# Side-chain changes in a minibinder against a nuclear transport factor 2 family protein

The binder covers a mixed aromatic and charged surface on a nuclear transport factor 2 family protein from Bacteroidota. Helix, strand and loop residues all contribute, presenting tyrosine, tryptophan and methionine side chains alongside arginines, lysines and aspartates.

Target sequence: MKIYFILLYCCLAGKAGLAQTDKEKVNLACLNYIEGFYEGDTTKLIRSLQPTLYKFGYYKNKDTGKYEADGHMTYRQALDYATRVLQSKRFAKPDAPKNVEVLNISNTTAAAKITAWWGTDYILLSKQQEKWMIEQVLWEGPLAK

Starting sequence of the 71-residue binder: SIEEELDRVEDILVEVLAERGISAWPADQYAQKVRKGKLTEEEFAKLKQIFKNAGREEDYREVERVARRMQ

All structures and binding effects described here are model predictions, and experiments might show otherwise. Every change is made in the binder, and each mutant is compared with the parent sequence, meaning the best design up to that point.

## Val14→Asn and Arg20→Pro

In the binder's first helix, Val14 rests against target Arg90, and Arg20 forms a salt bridge with target Asp63. The binder is changed by Val14→Asn and Arg20→Pro, and what follows for predicted binding is severe impairment. The mutant cannot be placed reliably on the target. Proline removes the charge and may distort the helix, although its effect is not separated from that of the asparagine.

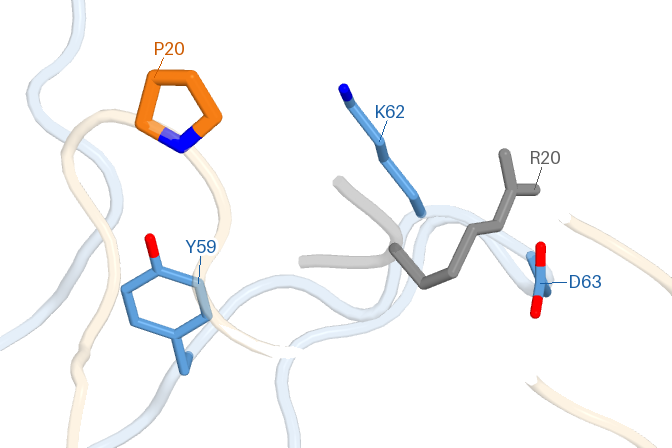
Arg20→Pro is overlaid on the parent's pose, with the old side chain gray, the new one orange, and target Tyr59, Lys62 and Asp63 blue. Throughout, dashed lines are the polar contacts of just the one model drawn; the text counts only contacts that most of the models share.

## Gly21→Leu and Asp28→Leu

Binder loop residue Gly21 grazes target Tyr59 and Lys60. Asp28, in the second helix, lies against target Tyr81 and forms a salt bridge with target Arg84. Together, Gly21→Leu and Asp28→Leu greatly weaken predicted binding. No dependable arrangement of the complex emerges. Loss of glycine's backbone freedom, loss of the ion pair, or both could be responsible.

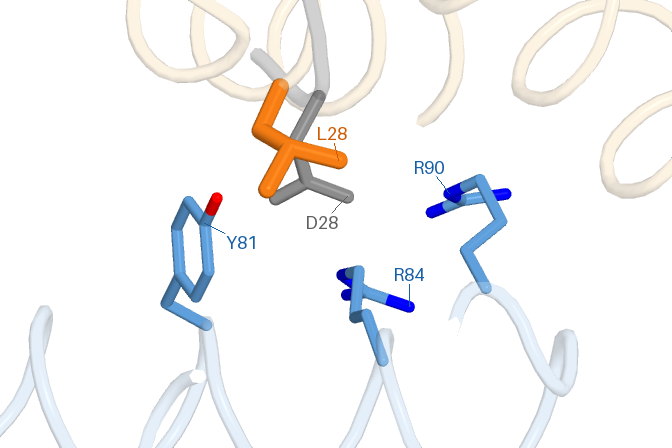
Asp28→Leu is shown with target Tyr81, Arg84 and Arg90.

## Ile22→Lys and Asp28→Glu

Ile22, in the same binder loop, lightly touches target Tyr59, while Asp28 pairs with target Arg84. Introduced into this binder, Ile22→Lys and Asp28→Glu are a major setback for modelled binding. The mutant's position is uncertain. Glutamate keeps the negative charge but may reach too far, and the lysine may be unwelcome near the target's own lysines.

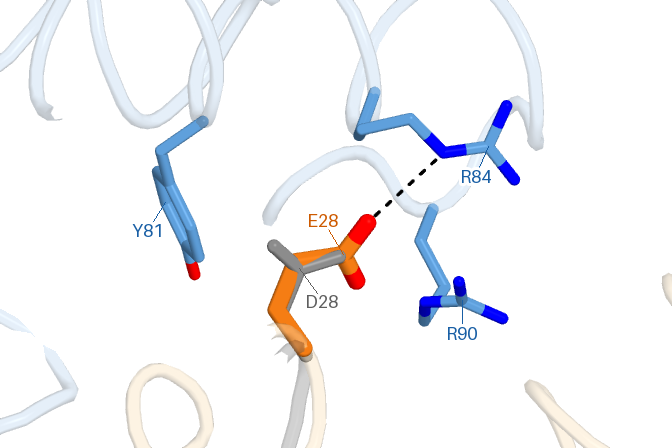
Asp28→Glu is shown with target Tyr81, Arg84 and Arg90.

## Trp25→Leu

Trp25 projects from the binder's second helix onto target Met73, Gln77 and Tyr81. In the Trp25→Leu mutant, the computed association is weaker than in the parent sequence. Leucine retains only Met73, and binder Asn53, in the third helix, loses its hydrogen bond and packing with target Asp63. The smaller side chain probably cannot span the patch that the indole covers.

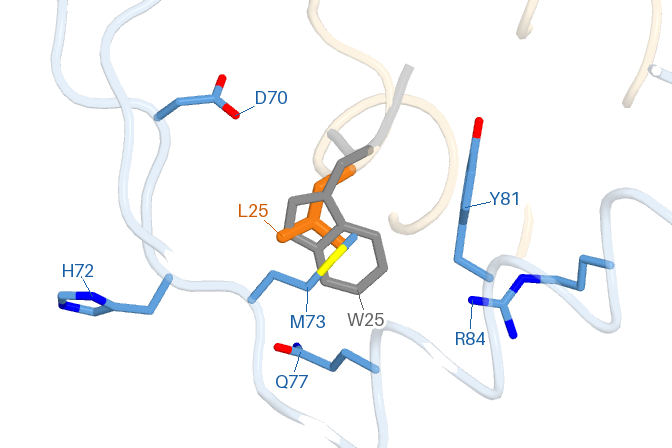
Trp25→Leu is shown among target residues including Met73, Gln77 and Tyr81.

## Val14→Tyr

Val14 offers a small nonpolar surface to target Arg90. The binder is changed by Val14→Tyr, with essentially no net effect on predicted binding. Tyrosine lies against the same arginine, suggesting that there is room for a ring but little to gain from one. The parent sequence keeps valine.

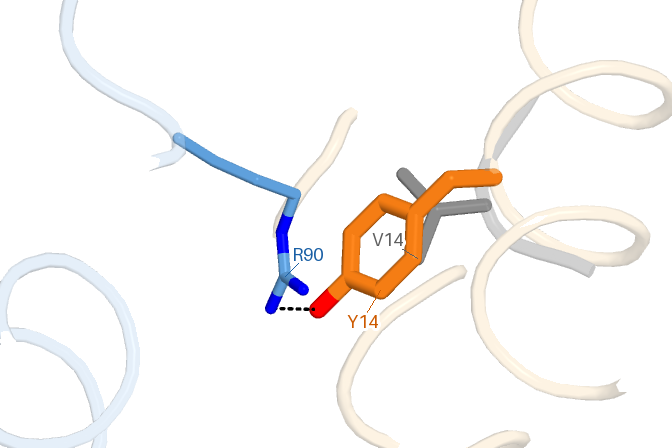
Val14→Tyr is shown beside target Arg90.

## Trp25→Tyr

The indole of binder Trp25 spans target Met73, Gln77 and Tyr81. It seems from the modelling that Trp25→Tyr is largely inconsequential for binding. Tyrosine gives up Gln77 but keeps Met73 and Tyr81. Set beside the leucine result, this suggests that an aromatic ring reaching target Tyr81 is the useful feature. Tryptophan stays in the parent sequence.

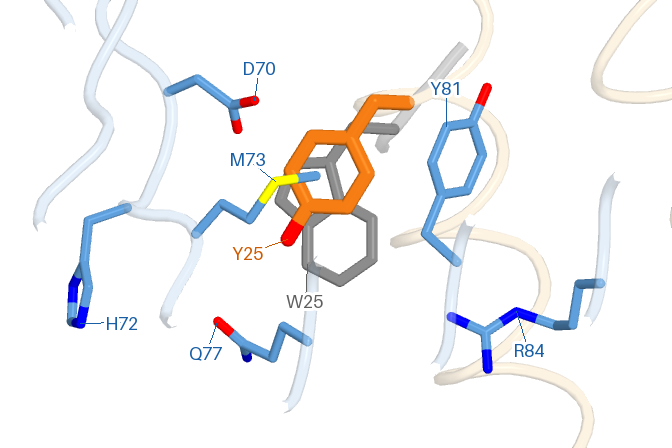
Trp25→Tyr is shown among target residues including Met73, Gln77 and Tyr81.

## Ala24→Tyr and Gln32→Tyr

In the binder's second helix, Ala24 meets target Trp117 and Gln32 leans on target Arg84. With Ala24→Tyr and Gln32→Tyr, the binder is expected to hold the target about as firmly as before.

Tyr24 hydrogen-bonds to target Lys55 and contacts target Tyr81, Trp117, Trp118 and Trp139, and binder Ser23 now reaches Trp117 too. Tyr32, however, only brushes Arg84. The changes may offset each other, or the added contacts may be worth little. Neither is kept.

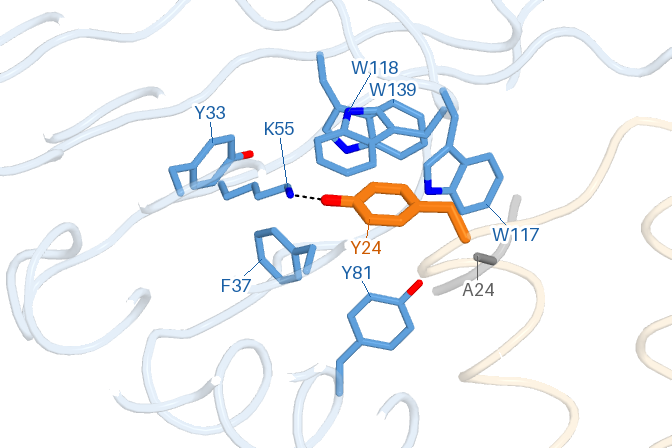
Ala24→Tyr is shown among target residues including Lys55, Tyr81, Trp117, Trp118 and Trp139.

## Glu10→Ser and Glu19→Ser

In the binder's first helix, Glu10 makes marginal contact with target Arg90, and Glu19 has a backbone hydrogen bond to target Lys62. Together, Glu10→Ser and Glu19→Ser strengthen predicted binding, and both enter the parent sequence.

Ser10 has no persistent target contact and Ser19 only skims Lys62, but binder Arg20 gains a main-chain hydrogen bond with the backbone of that lysine. The helix end may settle better against the target loop, though neither serine can be credited alone.

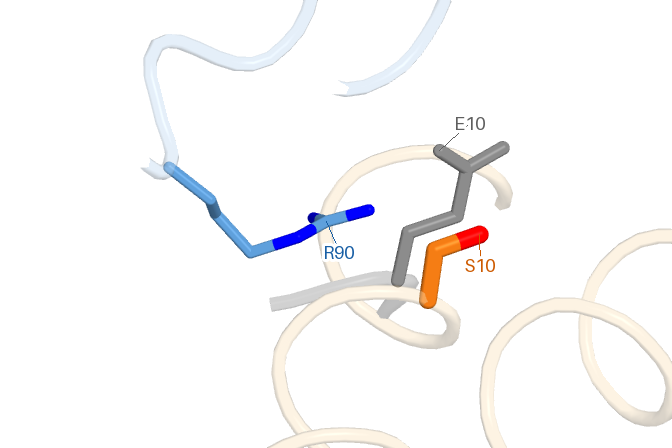
Glu10→Ser is shown beside target Arg90.

## Asp11→Ile and Asp28→Glu

Binder Asp11, in the first helix, forms a salt bridge with target Arg90, as Asp28 does with target Arg84. Introduced together, Asp11→Ile and Asp28→Glu are a large setback for computed binding. No trustworthy binding geometry is found. Removing one ion pair while lengthening the acid in the other plausibly loosens the anchoring of both helices.

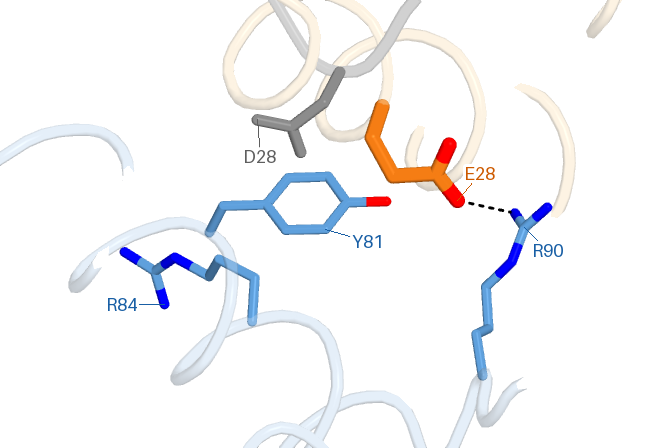
Asp28→Glu is drawn near target Tyr81, Arg84 and Arg90.

## Val14→Ala and Val34→Ala

Binder Val14 sits against target Arg90, whereas Val34, in the second helix, has no lasting target contact. In the mutant carrying Val14→Ala and Val34→Ala, the predicted association is stronger than in the parent sequence, and both changes are carried forward.

Ala14 still meets Arg90, and binder Ser23 gains contact with target Tyr59. Alanine suits a helix better than β-branched valine does, so the benefit may come from the binder's own structure, at either position.

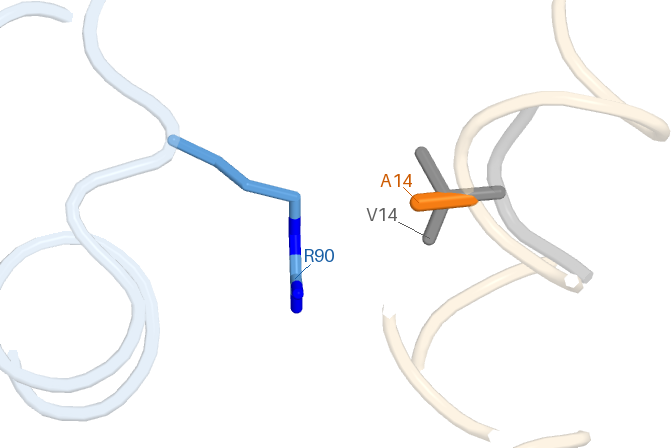
Val14→Ala is shown beside target Arg90.

## Ile22→Val and Asp28→Gly

Binder Ile22 now rests on target Tyr59, and Asp28 still engages target Tyr81 and Arg84. The binder is changed by Ile22→Val and Asp28→Gly, and a marked impairment of modelled binding follows. The complex is poorly defined. Glycine removes the salt bridge and tends to destabilize helices, while valine shortens the loop's nonpolar reach, so either may contribute.

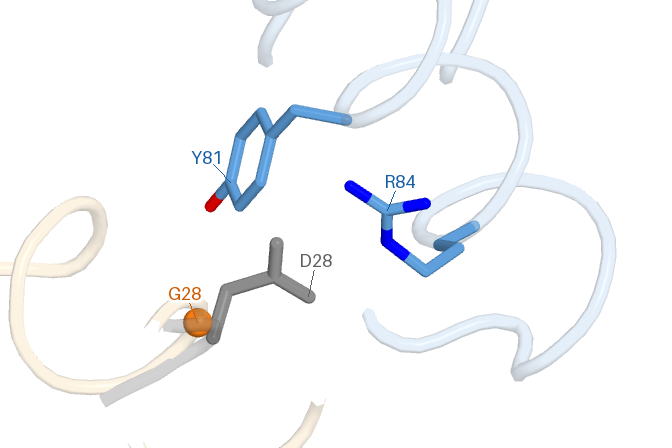
Asp28→Gly is overlaid on the parent's pose, with target Tyr81 and Arg84.

## Ala24→Val and Asp28→Ile

Binder Ala24 touches target Trp117, a helical turn from where Asp28 meets target Tyr81 and Arg84. It seems that Ala24→Val with Asp28→Ile is highly unfavorable to predicted binding. The mutant has no reliable docked position. Likely causes include the missing carboxylate and the strain of two β-branched residues on one face of a helix.

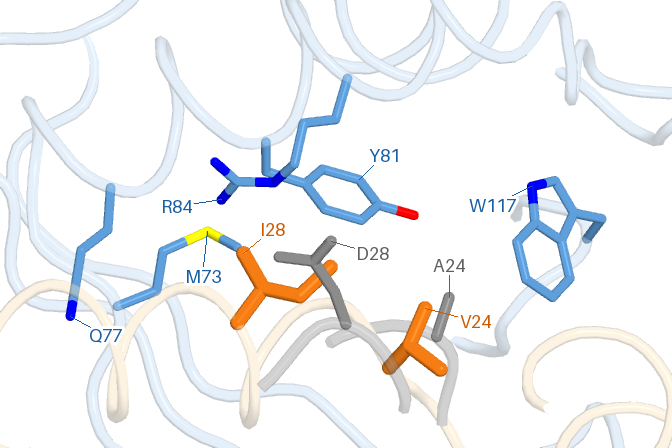
Asp28→Ile and Ala24→Val are overlaid on the parent's pose, with target Met73, Gln77, Tyr81, Arg84 and Trp117.

## Pro26→Lys

Pro26, near the start of the binder's second helix, lies against target Tyr59 and Asp70. With Pro26→Lys, the binder is predicted to hold the target more firmly, and the lysine joins the parent sequence.

Lys26 makes only glancing contact with those residues, but binder Ser23 gains a hydrogen bond to Asp70. Removing the proline ring may let the serine approach. The positive charge may also suit the nearby aspartate, although no salt bridge appears.

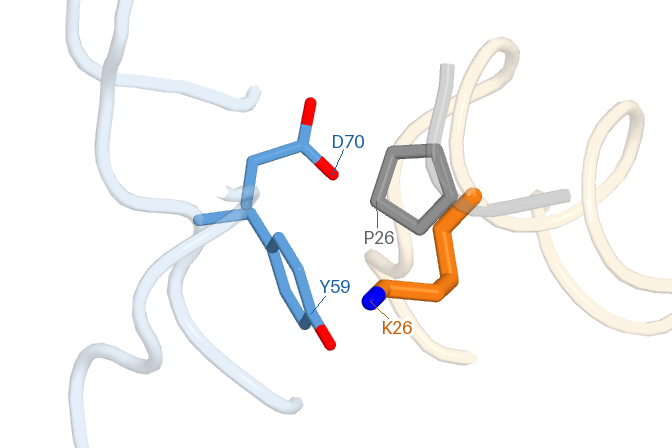
Pro26→Lys is shown with target Tyr59 and Asp70.

## Lys26→Trp and Gln32→Trp

Binder Lys26 skims target Tyr59 and Asp70, and Gln32 contacts target Arg84. Together, Lys26→Trp and Gln32→Trp sharply weaken computed binding. Trp26 lies on Asp70 and hydrogen-bonds to its backbone, while Trp32 maintains contact with Arg84. These contacts do not explain the loss.

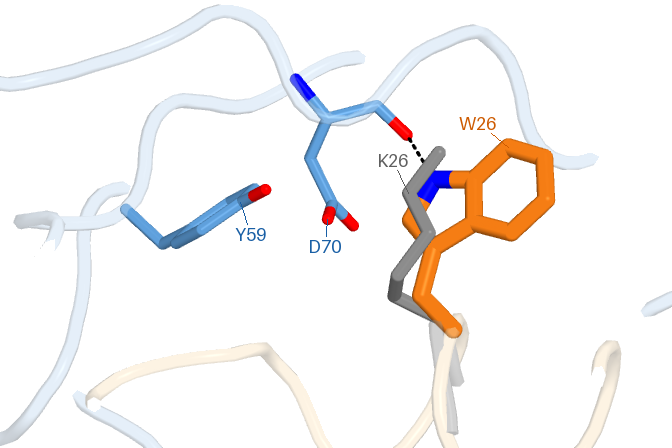
Lys26→Trp is shown with target Tyr59 and Asp70.

## Asp28→Ile

Binder Asp28 sits against target Tyr81 and Arg84, balancing the arginine's charge. Introduced alone, Asp28→Ile is a severe setback for predicted binding.

Isoleucine keeps only Tyr81. Target Arg84 pairs with binder Asp7 instead and comes close to the like-charged binder Arg35. Binder Ala14 and Ile22 lose their packing on target Arg90 and Tyr59, and Arg20 loses its backbone hydrogen bond with target Lys62. The aspartate therefore appears to align the wider interface, consistent with the large losses in the double mutants that replace it.

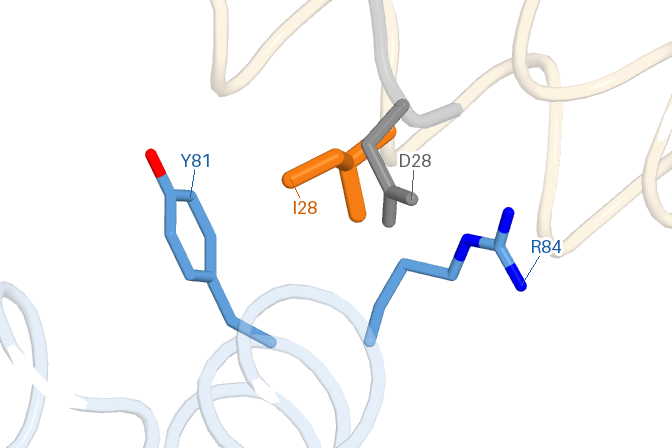
Asp28→Ile is shown with target Tyr81 and Arg84.

## Glu43→Asp and Lys46→Ile

Glu43 and Lys46 lie in the binder's third helix, without sustained target contact. In the mutant carrying Glu43→Asp and Lys46→Ile, the modelled association is about as strong as in the parent sequence. Neither new residue engages the target, which probably explains the tolerance. The changes are not adopted.

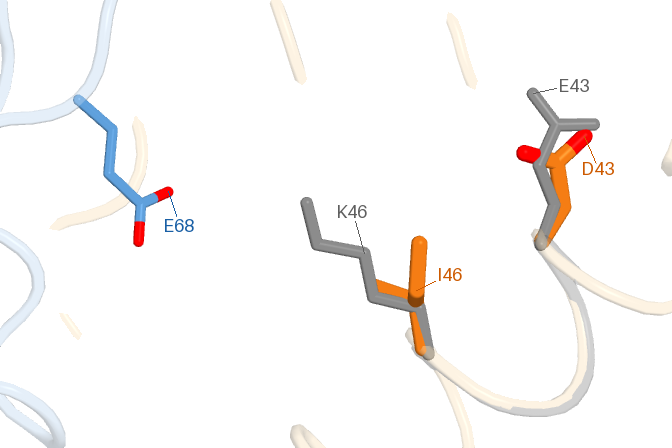
Lys46→Ile and Glu43→Asp are shown with target Glu68.

## Arg20→Thr and Lys46→His

Binder Arg20 pairs with target Asp63 and shares a backbone hydrogen bond with target Lys62, despite their like charges. Binder Lys46 has no steady partner on the target. The binder is changed by Arg20→Thr and Lys46→His, and the predicted result is greatly impaired binding.

Thr20 merely grazes Lys62, and His46 remains unengaged. Binder Ile22 and Ser23 lose their packing on target Tyr59 and Trp139, and binder Asn53 loses its hydrogen bond to Asp63. Loss of the arginine is the likelier cause, though it is not tested alone.

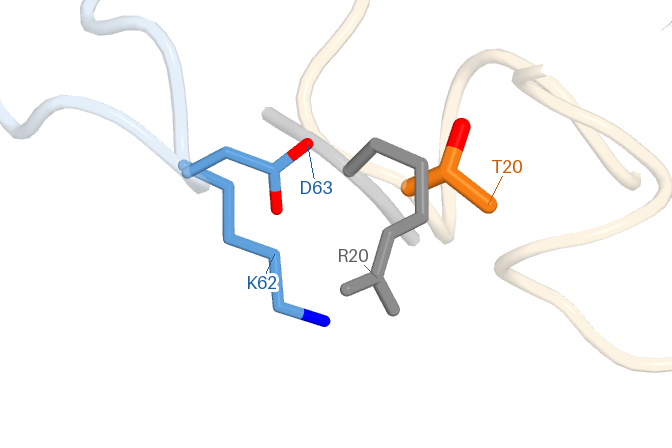
Arg20→Thr is shown with target Lys62 and Asp63.

## Arg20→Lys and Trp25→Thr

Binder Arg20 holds the target loop at Lys62 and Asp63, while Trp25 covers target His72, Met73, Gln77 and Tyr81. It seems that Arg20→Lys with Trp25→Thr, when placed in the parent sequence, is unfavorable to computed binding.

Lys20 keeps the charge but not the salt bridge, scarcely reaching Lys62, and Thr25 only brushes target Asp70, Tyr81 and Trp139. Binder Ile22, Ser23 and Asn53 lose the same contacts as in the preceding mutant. Both the guanidinium group and the aromatic ring may be missed, but their shares cannot be separated.

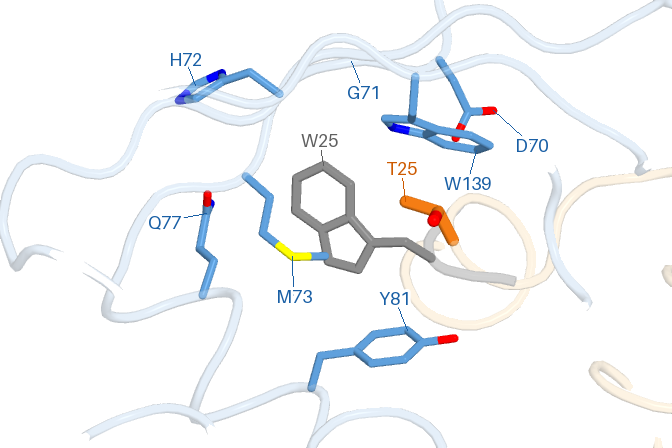
Trp25→Thr is shown among target residues including Asp70, His72, Met73, Gln77, Tyr81 and Trp139.

## The resulting design

The best design carries Glu10→Ser, Val14→Ala, Glu19→Ser, Pro26→Lys and Val34→Ala. Its predicted binding is far better than that of the starting sequence, and its interface is modelled with confidence.

Final sequence: SIEEELDRVSDILAEVLASRGISAWKADQYAQKARKGKLTEEEFAKLKQIFKNAGREEDYREVERVARRMQ

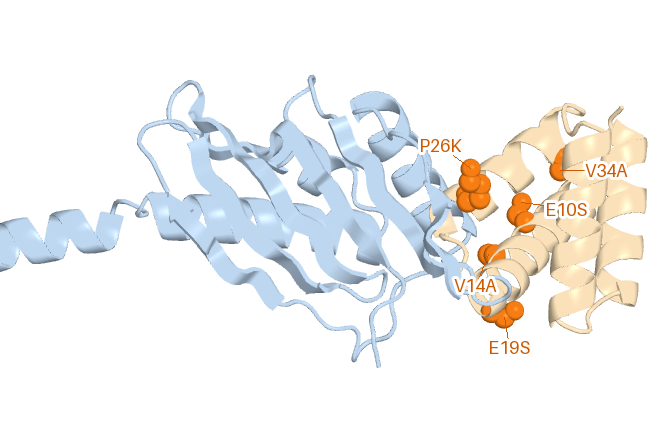
The whole final complex is shown with the target pale blue, the binder pale orange, and the side chains that differ from the start as orange spheres.

## What the target asks of a binder

The predictions favor complementary charges around an aromatic contact. The clearest requirement is aspartate at binder position 28, facing target Tyr81 and Arg84. Every mutant replacing it fares far worse, including those with glutamate, although glutamate is only tried alongside other changes. Binder Arg20 opposite target Asp63, and Asp11 opposite target Arg90, also appear worth keeping, on the evidence of double mutants. Position 25 favors tryptophan or tyrosine lying across target Met73 and Tyr81.

In support, binder Ile22 meets target Tyr59, Ser23 meets target Tyr59, Asp70 and Trp139, Ala24 meets target Trp117, Gln32 meets target Arg84, and Asn53 hydrogen-bonds to target Asp63. Around these, the predictions favor serines at binder positions 10 and 19 together, alanines at 14 and 34 together, and lysine over proline at 26. Each of these gains comes with a new contact made by an unchanged residue.

The predictions argue against removing the salt bridges, placing a smaller nonaromatic residue at position 25, or putting tryptophans at both 26 and 32. Added aromatic bulk at 14, or at 24 and 32 together, brings no expected gain in binding, even where it touches more of the target.